User: The target is a thioesterase domain-containing protein from Alphaproteobacteria.

Target sequence: MDMKETLAAEGWRHDPSEGLIAFLGGLWLRDATGMREFGLLPAPHHANRNGTVHGGMLMTFVDRAFGMTARLTSGAARGATINLSHQFVAPLQIGSFATVTPRIVKLTTRMAFVEGTVWAGDAPILQAQGVWRLAARSDPG

Starting nanobody: QLQLVESGGGLVQAGGSMRLSCAASRNVNPAGMGWHRQAPGKQRELVAKIAGGHEIYADSVKGRFTISRDNTKNTVYLQMNSLKVEDTAVYYCAAISWSDEKYYWGQGTQVTVSS

Co-folded model of the target and the binder:
């Protein structure tokens, strides 16, 4: 069973997304345990010169996961990254599925404070913390 | 599709209390649920929201209104204390569905605060 079939059997679905995320091959989503889990299945085009996943790709993955969590949890119409800090603790290998389940630390009408750790199985890859500005959702009509 | 059904509205004297309920047709966790209101001639505005264990209130209702959630009943509550005439409005329940990323509204319940 290939990795994509294994992920589907475990409840993951591929989100091709748009823009930059689509260009990079999309991400994986799973709505379990009362939170959305985000996954990255690294492909060769994500590699740095050492053959592991580029740090910028991991930062992009985290930015998307935390930002989406902030927007969907808050119900905001839009969100914008104010700050996102990362501490890289281990390389991520191409082909090794990585996951993050972002946690809202604090939520106000205008801001979300989010944190999380990216895991490959039981191995921590990076930890991150960030702040999002939230735009109010207007009436649909 | 997600359906939201409000209940608990009605007529109350200023200074009184009222509790609104909103039942969702399915579990929407971890998505936020909340209350908006629309007074005659005004735009719909946020009143309170509960999301991921966090509670957010409009400044005009802080200290007077409390939002809570019972996940076993897919229901969110708005306890409204120290009601003022300016709280008179149609109160709408709202929730986002993470599966389709759409925002859903209830049909609304009238709250009328008389002096």
């Amino acid at each position: 069973m290939d990795m994509k079939e294994t992920l589907a059997a475990e409840g993951w679905r591929h989100d091709p997304s748009e823009g930059l995320i689509a260009f990079l091959g999309g991400l994986w989503l799973r709505d379990a345990t009362g939170m959305r889990e985000f996954g990255l299945l690294p492909a060769p085009h994500h590699a740095n010169r050492n053959g592991t996943v580029h740090g910028g790709m991991l930062m992009t993955f985290v930015d998307r996961a935390f930002g989406m969590t902030a927007r969907l949890t808050s119900g905001a119409a839009r969100g914008a990254t104010i700050n996102l800090s990362h501490q890289f603790v281990a390389p991520l290998q191409i082909g090794s599925f990585a996951t993050v389940t972002p946690r809202i630390v604090k939520l106000t009408t205008r801001m979300a404070f989010v944190e999380g750790t990216v895991w490959a199985g039981d191995a921590p890859i990076l930890q991150a913390q960030g702040v999002w500005r939230l735009a109010a959702r207007s009436d649909p009509g | 599709q997600l359906q939201l059904v409000e209940s608990g509205g009605g007529l109350v004297q200023a200074g009184g209390s009222m509790r609104l309920s909103c039942a969702a047709s399915r579990n929407v966790n971890p998505a936020g649920m909340g209350w908006h209101r629309q007074a005659p001639g005004k735009q719909r505005e946020l009143v309170a929201k509960i999301a991921g264990g966090h509670e957010i209130y409009a400044d005009s209702v802080k200290g007077r209104f409390t939002i809570s959630r019972d996940n076993t009943k897919n229901t969110v509550y708005l306890q409204m204390n120290s009601l003022k005439v300016e709280d008179t409005a149609v109160y709408y329940c709202a929730a986002i569905s993470w599966s389709d990323e759409k925002y859903y509204w209830g049909q609304g319940t009238q709250v009328t605060v008389s002096s």

Reply: All structures and outcomes here are computed predictions, not laboratory measurements.

User: Numbering each chain sequentially, will Ile56 to Phe with Tyr103 to Phe let the binder engage the target more strongly?

Reply: No, less strongly, by prediction. In the parent, Ile56 in CDR2 rests against target Leu107, Thr108 and Thr109, while Tyr103 in CDR3 meets target Gly75 and Arg137. The variant has no reliable pose, and this round cannot separate the two mutations.

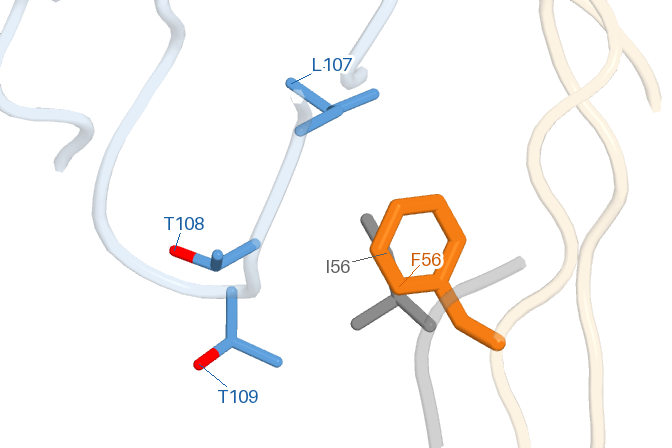
Ile56 to Phe, with the old side chain gray, the new one orange, and target Leu107, Thr108 and Thr109 blue. Only one of the repeated predictions is pictured each time, with dashes for its possible hydrogen bonds; the text counts only contacts that most of the models share.

User: If Pro30 to Ser goes into the binder, is the complex more or less stable?

Reply: Less stable, as modelled. Pro30 in CDR1 touches target Gly34 and Met35. Serine may give up some nonpolar contact, though its placement is uncertain.

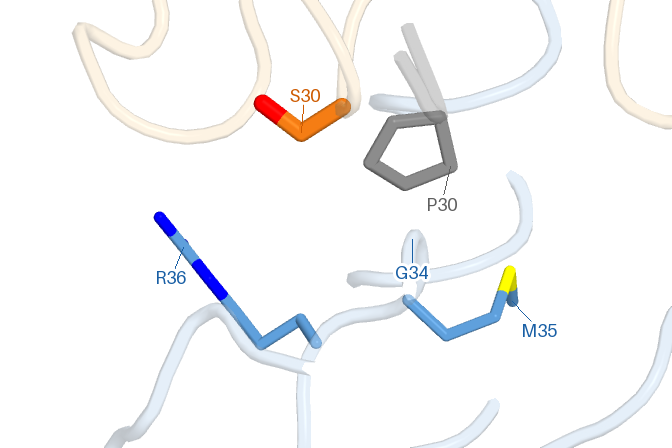
Pro30 to Ser, overlaid on the parent's pose, near target Gly34, Met35 and Arg36.

User: Which direction does binding move with Ile56 to Phe alone?

Reply: Downward, in the prediction. No dependable pose emerges, but an aromatic ring may be too bulky where isoleucine fits against target Leu107, Thr108 and Thr109.

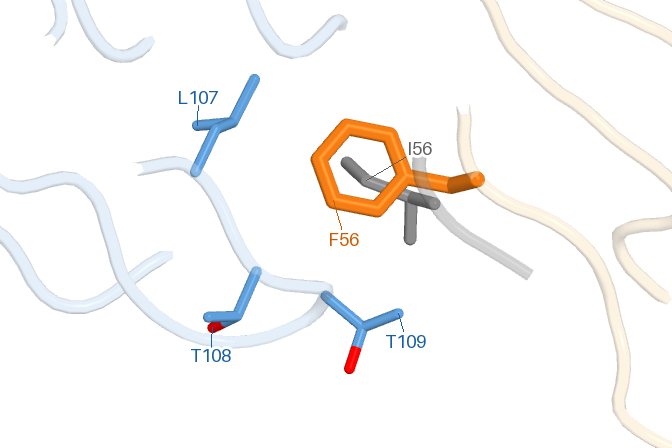
Ile56 to Phe beside target Leu107, Thr108 and Thr109.

User: Is His54 to Gly a gain or a loss for binding?

Reply: A predicted loss. His54 in CDR2 hydrogen-bonds to the backbone of target Ile104 and lies along that strand through Leu107. The new arrangement is unresolved, but glycine has no side chain to cover the strand and may also loosen the loop.

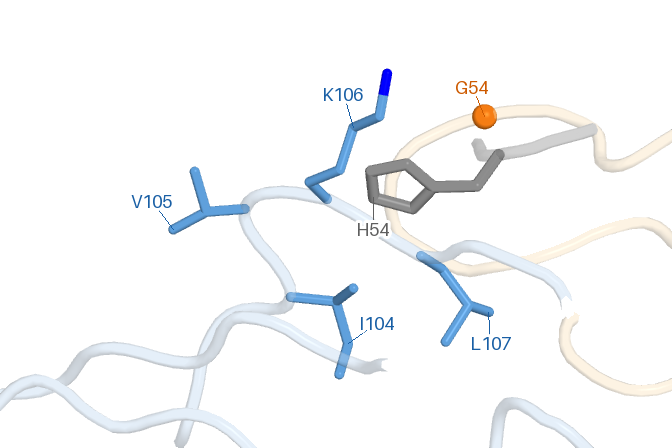
His54 to Gly beside target Ile104, Val105, Lys106 and Leu107.

User: Will Trp98 to Glu let the binder engage the target more strongly?

Reply: No, modelled binding is weaker. Trp98 in CDR3 sits against target Arg36, Leu72 and Thr73, with a backbone hydrogen bond to Arg36 and a bond to the backbone of Leu72. Glutamate cannot be placed confidently; a small, charged group probably substitutes poorly for the broad nonpolar ring.

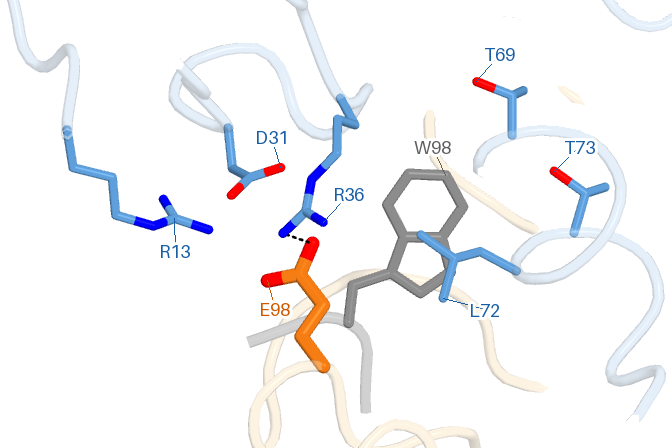
Trp98 to Glu among target Asp31, Arg36, Leu72 and Thr73.

User: With Asn29 to Asp and Pro30 to Tyr together, is the complex more or less stable?

Reply: Less stable, by prediction. In the parent, Asn29 only grazes target Gly34, and Pro30 contacts target Gly34 and Met35. Added charge or added bulk could be responsible, but neither mutation is isolated and the resulting pose is uncertain.

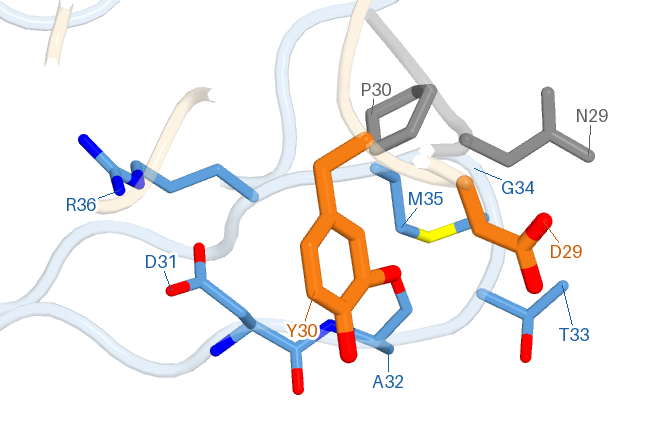
Asn29 to Asp and Pro30 to Tyr beside target Asp31 through Arg36.

User: Which way does binding move with Tyr103 to Ala?

Reply: Downward, as computed. The parent's ring lies against target Gly75 and Arg137. Alanine is probably too short to reach them, although there is no trustworthy pose to confirm that.

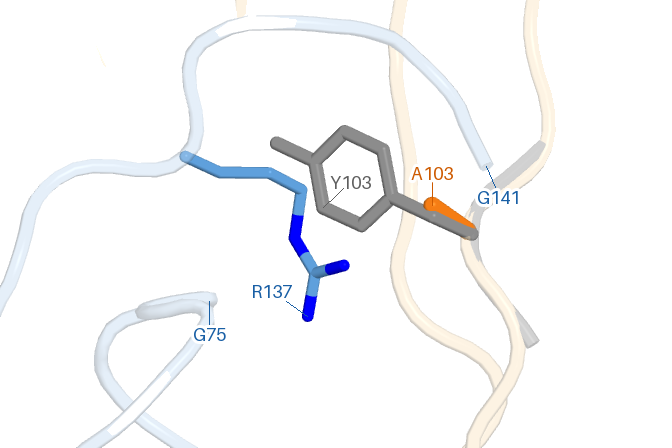
Tyr103 to Ala near target Gly75, Arg137 and Gly141.

User: Is Tyr103 to Trp a gain or a loss?

Reply: A loss in predicted binding, again without a settled pose. Since alanine also fares worse, the surface at target Gly75 and Arg137 may suit a single ring better than either a methyl group or a fused ring system.

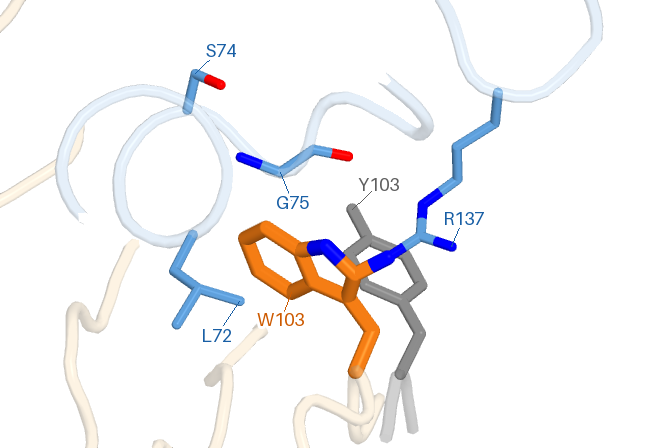
Tyr103 to Trp near target Leu72, Ser74, Gly75 and Arg137.

User: Will Pro30 to Asn make the binder engage more strongly?

Reply: No, about as strongly, in the prediction. Asparagine keeps the contact with target Met35 and replaces packing against target Gly34 with a hydrogen bond to its backbone. That may be an even trade, one the shorter serine perhaps cannot make. The parent keeps Pro30.

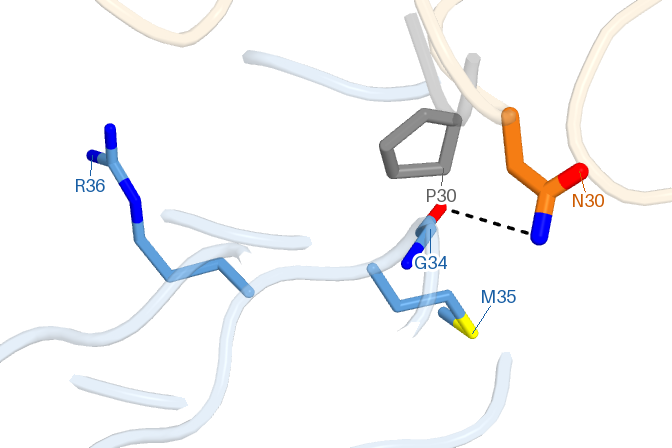
Pro30 to Asn beside target Gly34, Met35 and Arg36.

User: If Gly32 to Lys goes in, is the complex more or less stable?

Reply: Less stable, as modelled. Gly32 in CDR1 scarcely reaches Leu72 and Thr73 on a target helix. Lysine's position is unclear, but burying a flexible, charged side chain there could be costly.

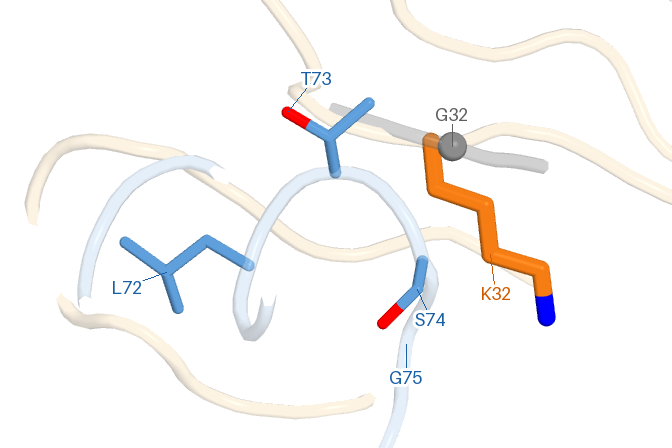
Gly32 to Lys beside target Leu72, Thr73, Ser74 and Gly75.

User: Which direction does binding move with Ile56 to Val?

Reply: Upward, by prediction, and this variant becomes the parent. Valine touches the same target residues, Leu107, Thr108 and Thr109, while binder Glu101 loses its salt bridge to target Arg71. These contacts do not explain the gain, though the result with phenylalanine also suggests that a compact side chain fits better.

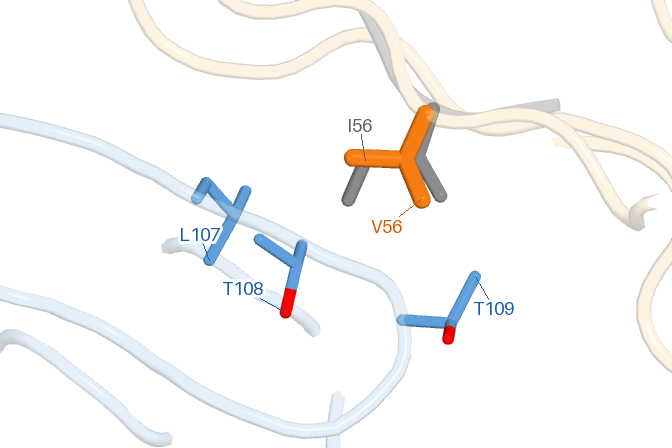
Ile56 to Val beside target Leu107, Thr108 and Thr109.

User: Is Gly32 to Tyr a gain or a loss for binding?

Reply: A predicted gain, so Tyr32 joins Val56 in the parent. Where glycine offers almost no contact, tyrosine covers target Thr73, Ser74 and Gly75. Its flat, uncharged ring plausibly suits the end of this helix better than lysine does.

Other contacts shift too. Binder Asn29 gains a hydrogen bond to the backbone of target Ala32, binder Ala31 meets target Leu72, and binder Trp98 reaches target Asp31. In exchange, binder Pro30 leaves target Gly34, binder His54 leaves target Lys106, and Trp98 loses its bond to the backbone of target Leu72.

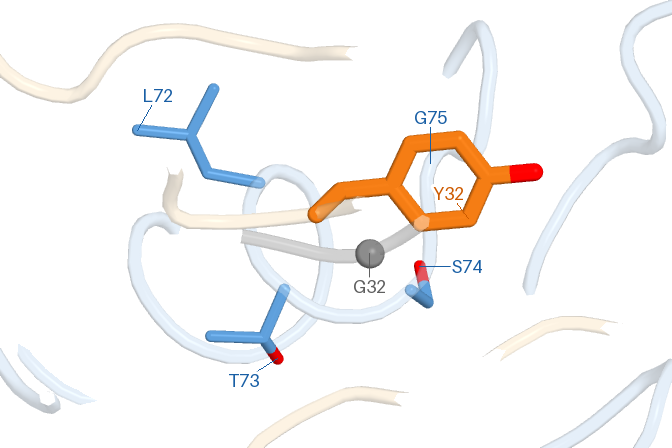
Gly32 to Tyr beside target Leu72, Thr73, Ser74 and Gly75.

User: Will Glu101 to Trp let the binder engage more strongly?

Reply: No, far less strongly, as computed. Glu101 in CDR3 forms a salt bridge with target Arg36 and touches target Leu72, although it also lies near the like charge of target Asp15. The variant has no reliable pose. Losing the bridge, adding bulk, or both probably outweighs any relief from repulsion.

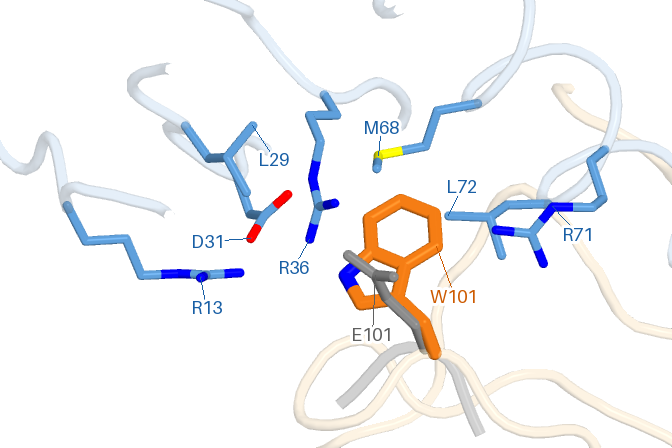
Glu101 to Trp, overlaid on the parent's pose, near target Arg36, Met68, Arg71 and Leu72.

User: With Pro30 to Ile and Tyr103 to Phe, is the complex more or less stable?

Reply: More stable, by prediction, and both mutations pass into the parent. Binder Pro30 has no consistent contact at this stage, and isoleucine only brushes target Gly34. Binder Phe103 keeps tyrosine's contacts with target Gly75 and Arg137, suggesting the hydroxyl is dispensable. Such small changes leave the gain unexplained, and neither mutation can take the credit alone.

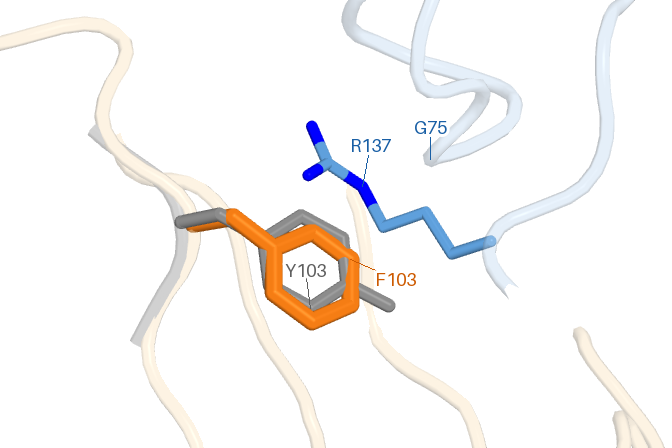
Tyr103 to Phe beside target Gly75 and Arg137.

User: In this parent, is Trp98 to Glu a gain or a loss?

Reply: A large predicted loss. Binder Trp98 now contacts target Asp31, Met35, Arg36, Thr69, Leu72 and Thr73. Glutamate's placement is again uncertain, but it removes nonpolar surface and may bring a negative charge close to target Asp31.

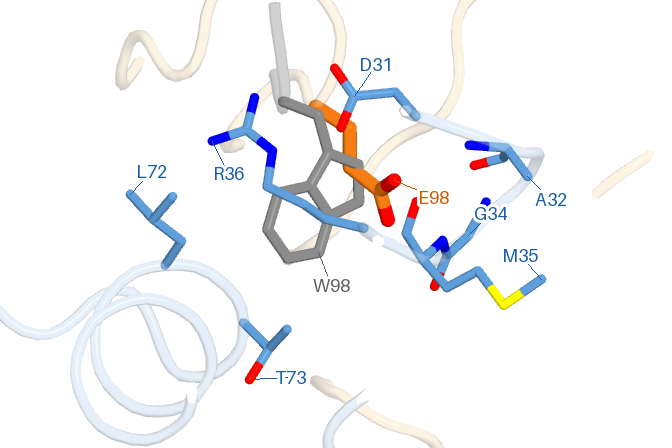
Trp98 to Glu, overlaid on the parent's pose, near target Asp31, Met35, Arg36 and Leu72.

User: Which way does binding move with Tyr32 to Asn?

Reply: Sharply downward, as modelled. Asparagine hydrogen-bonds to the backbones of target Thr73 and Ser74, but packs only against Thr73, whereas tyrosine also covers Ser74 and Gly75. Binder Trp98 meanwhile trades contact with target Thr73 for Gly34. The new hydrogen bonds apparently cannot replace the ring's coverage.

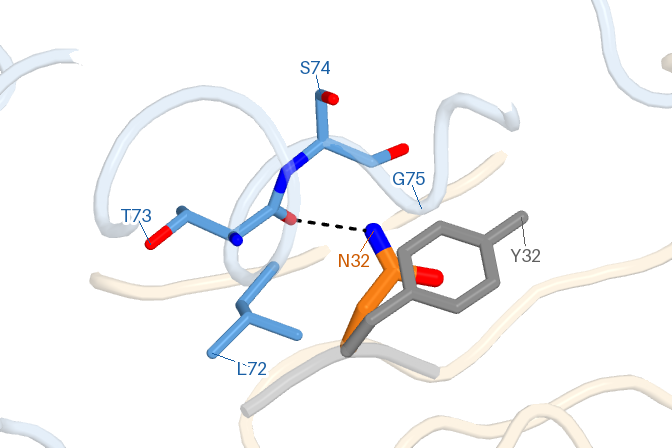
Tyr32 to Asn beside target Leu72, Thr73, Ser74 and Gly75.

User: Will Trp98 to Leu let the binder engage more strongly?

Reply: No, about as strongly, by prediction, so the parent keeps Trp98. Leucine retains the backbone hydrogen bond to target Arg36 and lies against target Asp31, Gly34 and Met35, giving up the helix contacts. Binder Glu101 adds packing against target Arg36 and regains its salt bridge with target Arg71, which may compensate. Set beside glutamate, this suggests that nonpolar character matters more here than the ring itself.

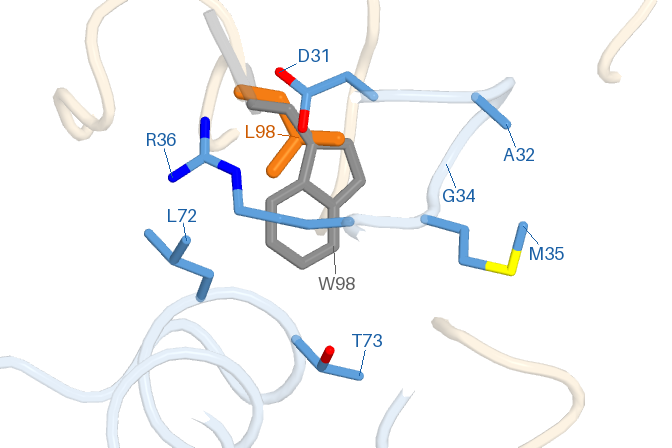
Trp98 to Leu among target Asp31, Gly34, Met35, Arg36 and Leu72.

User: Which design is best overall?

Reply: The one carrying Pro30 to Ile, Gly32 to Tyr, Ile56 to Val and Tyr103 to Phe. Its predicted binding is far better than the starting nanobody's, and its interface is modelled with confidence.

Final sequence: QLQLVESGGGLVQAGGSMRLSCAASRNVNIAYMGWHRQAPGKQRELVAKIAGGHEVYADSVKGRFTISRDNTKNTVYLQMNSLKVEDTAVYYCAAISWSDEKFYWGQGTQVTVSS

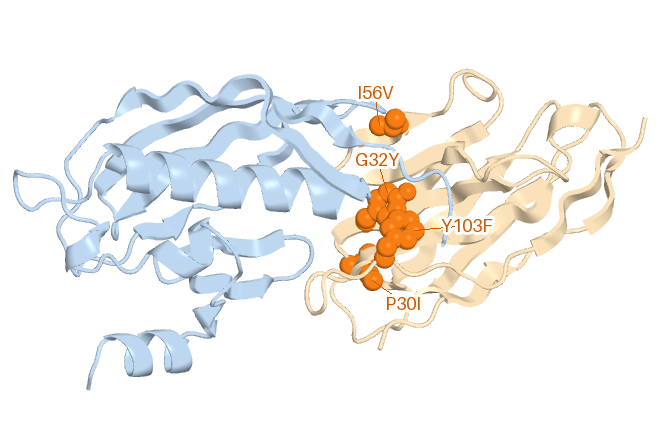
The whole final complex, with the target pale blue, the binder pale orange, and side chains that differ from the start as orange spheres.

User: What does this target want from a binder?

Reply: The predictions favor an aromatic ring at binder position 32, covering target Thr73 through Gly75. Along target Ile104 through Thr109, they favor binder His54, with its hydrogen bond to the target backbone, and a compact valine at 56. In CDR3, they favor tryptophan or leucine at 98, glutamate at 101 to pair with target Arg36, and a single aromatic ring at 103 against target Gly75 and Arg137. Binder position 30 ends up with little contact, and its preference is less clear.

The substitutions they disfavor in the binder are serine at 30, lysine or asparagine at 32, glycine at 54, phenylalanine at 56, glutamate at 98, tryptophan at 101, and alanine or tryptophan at 103.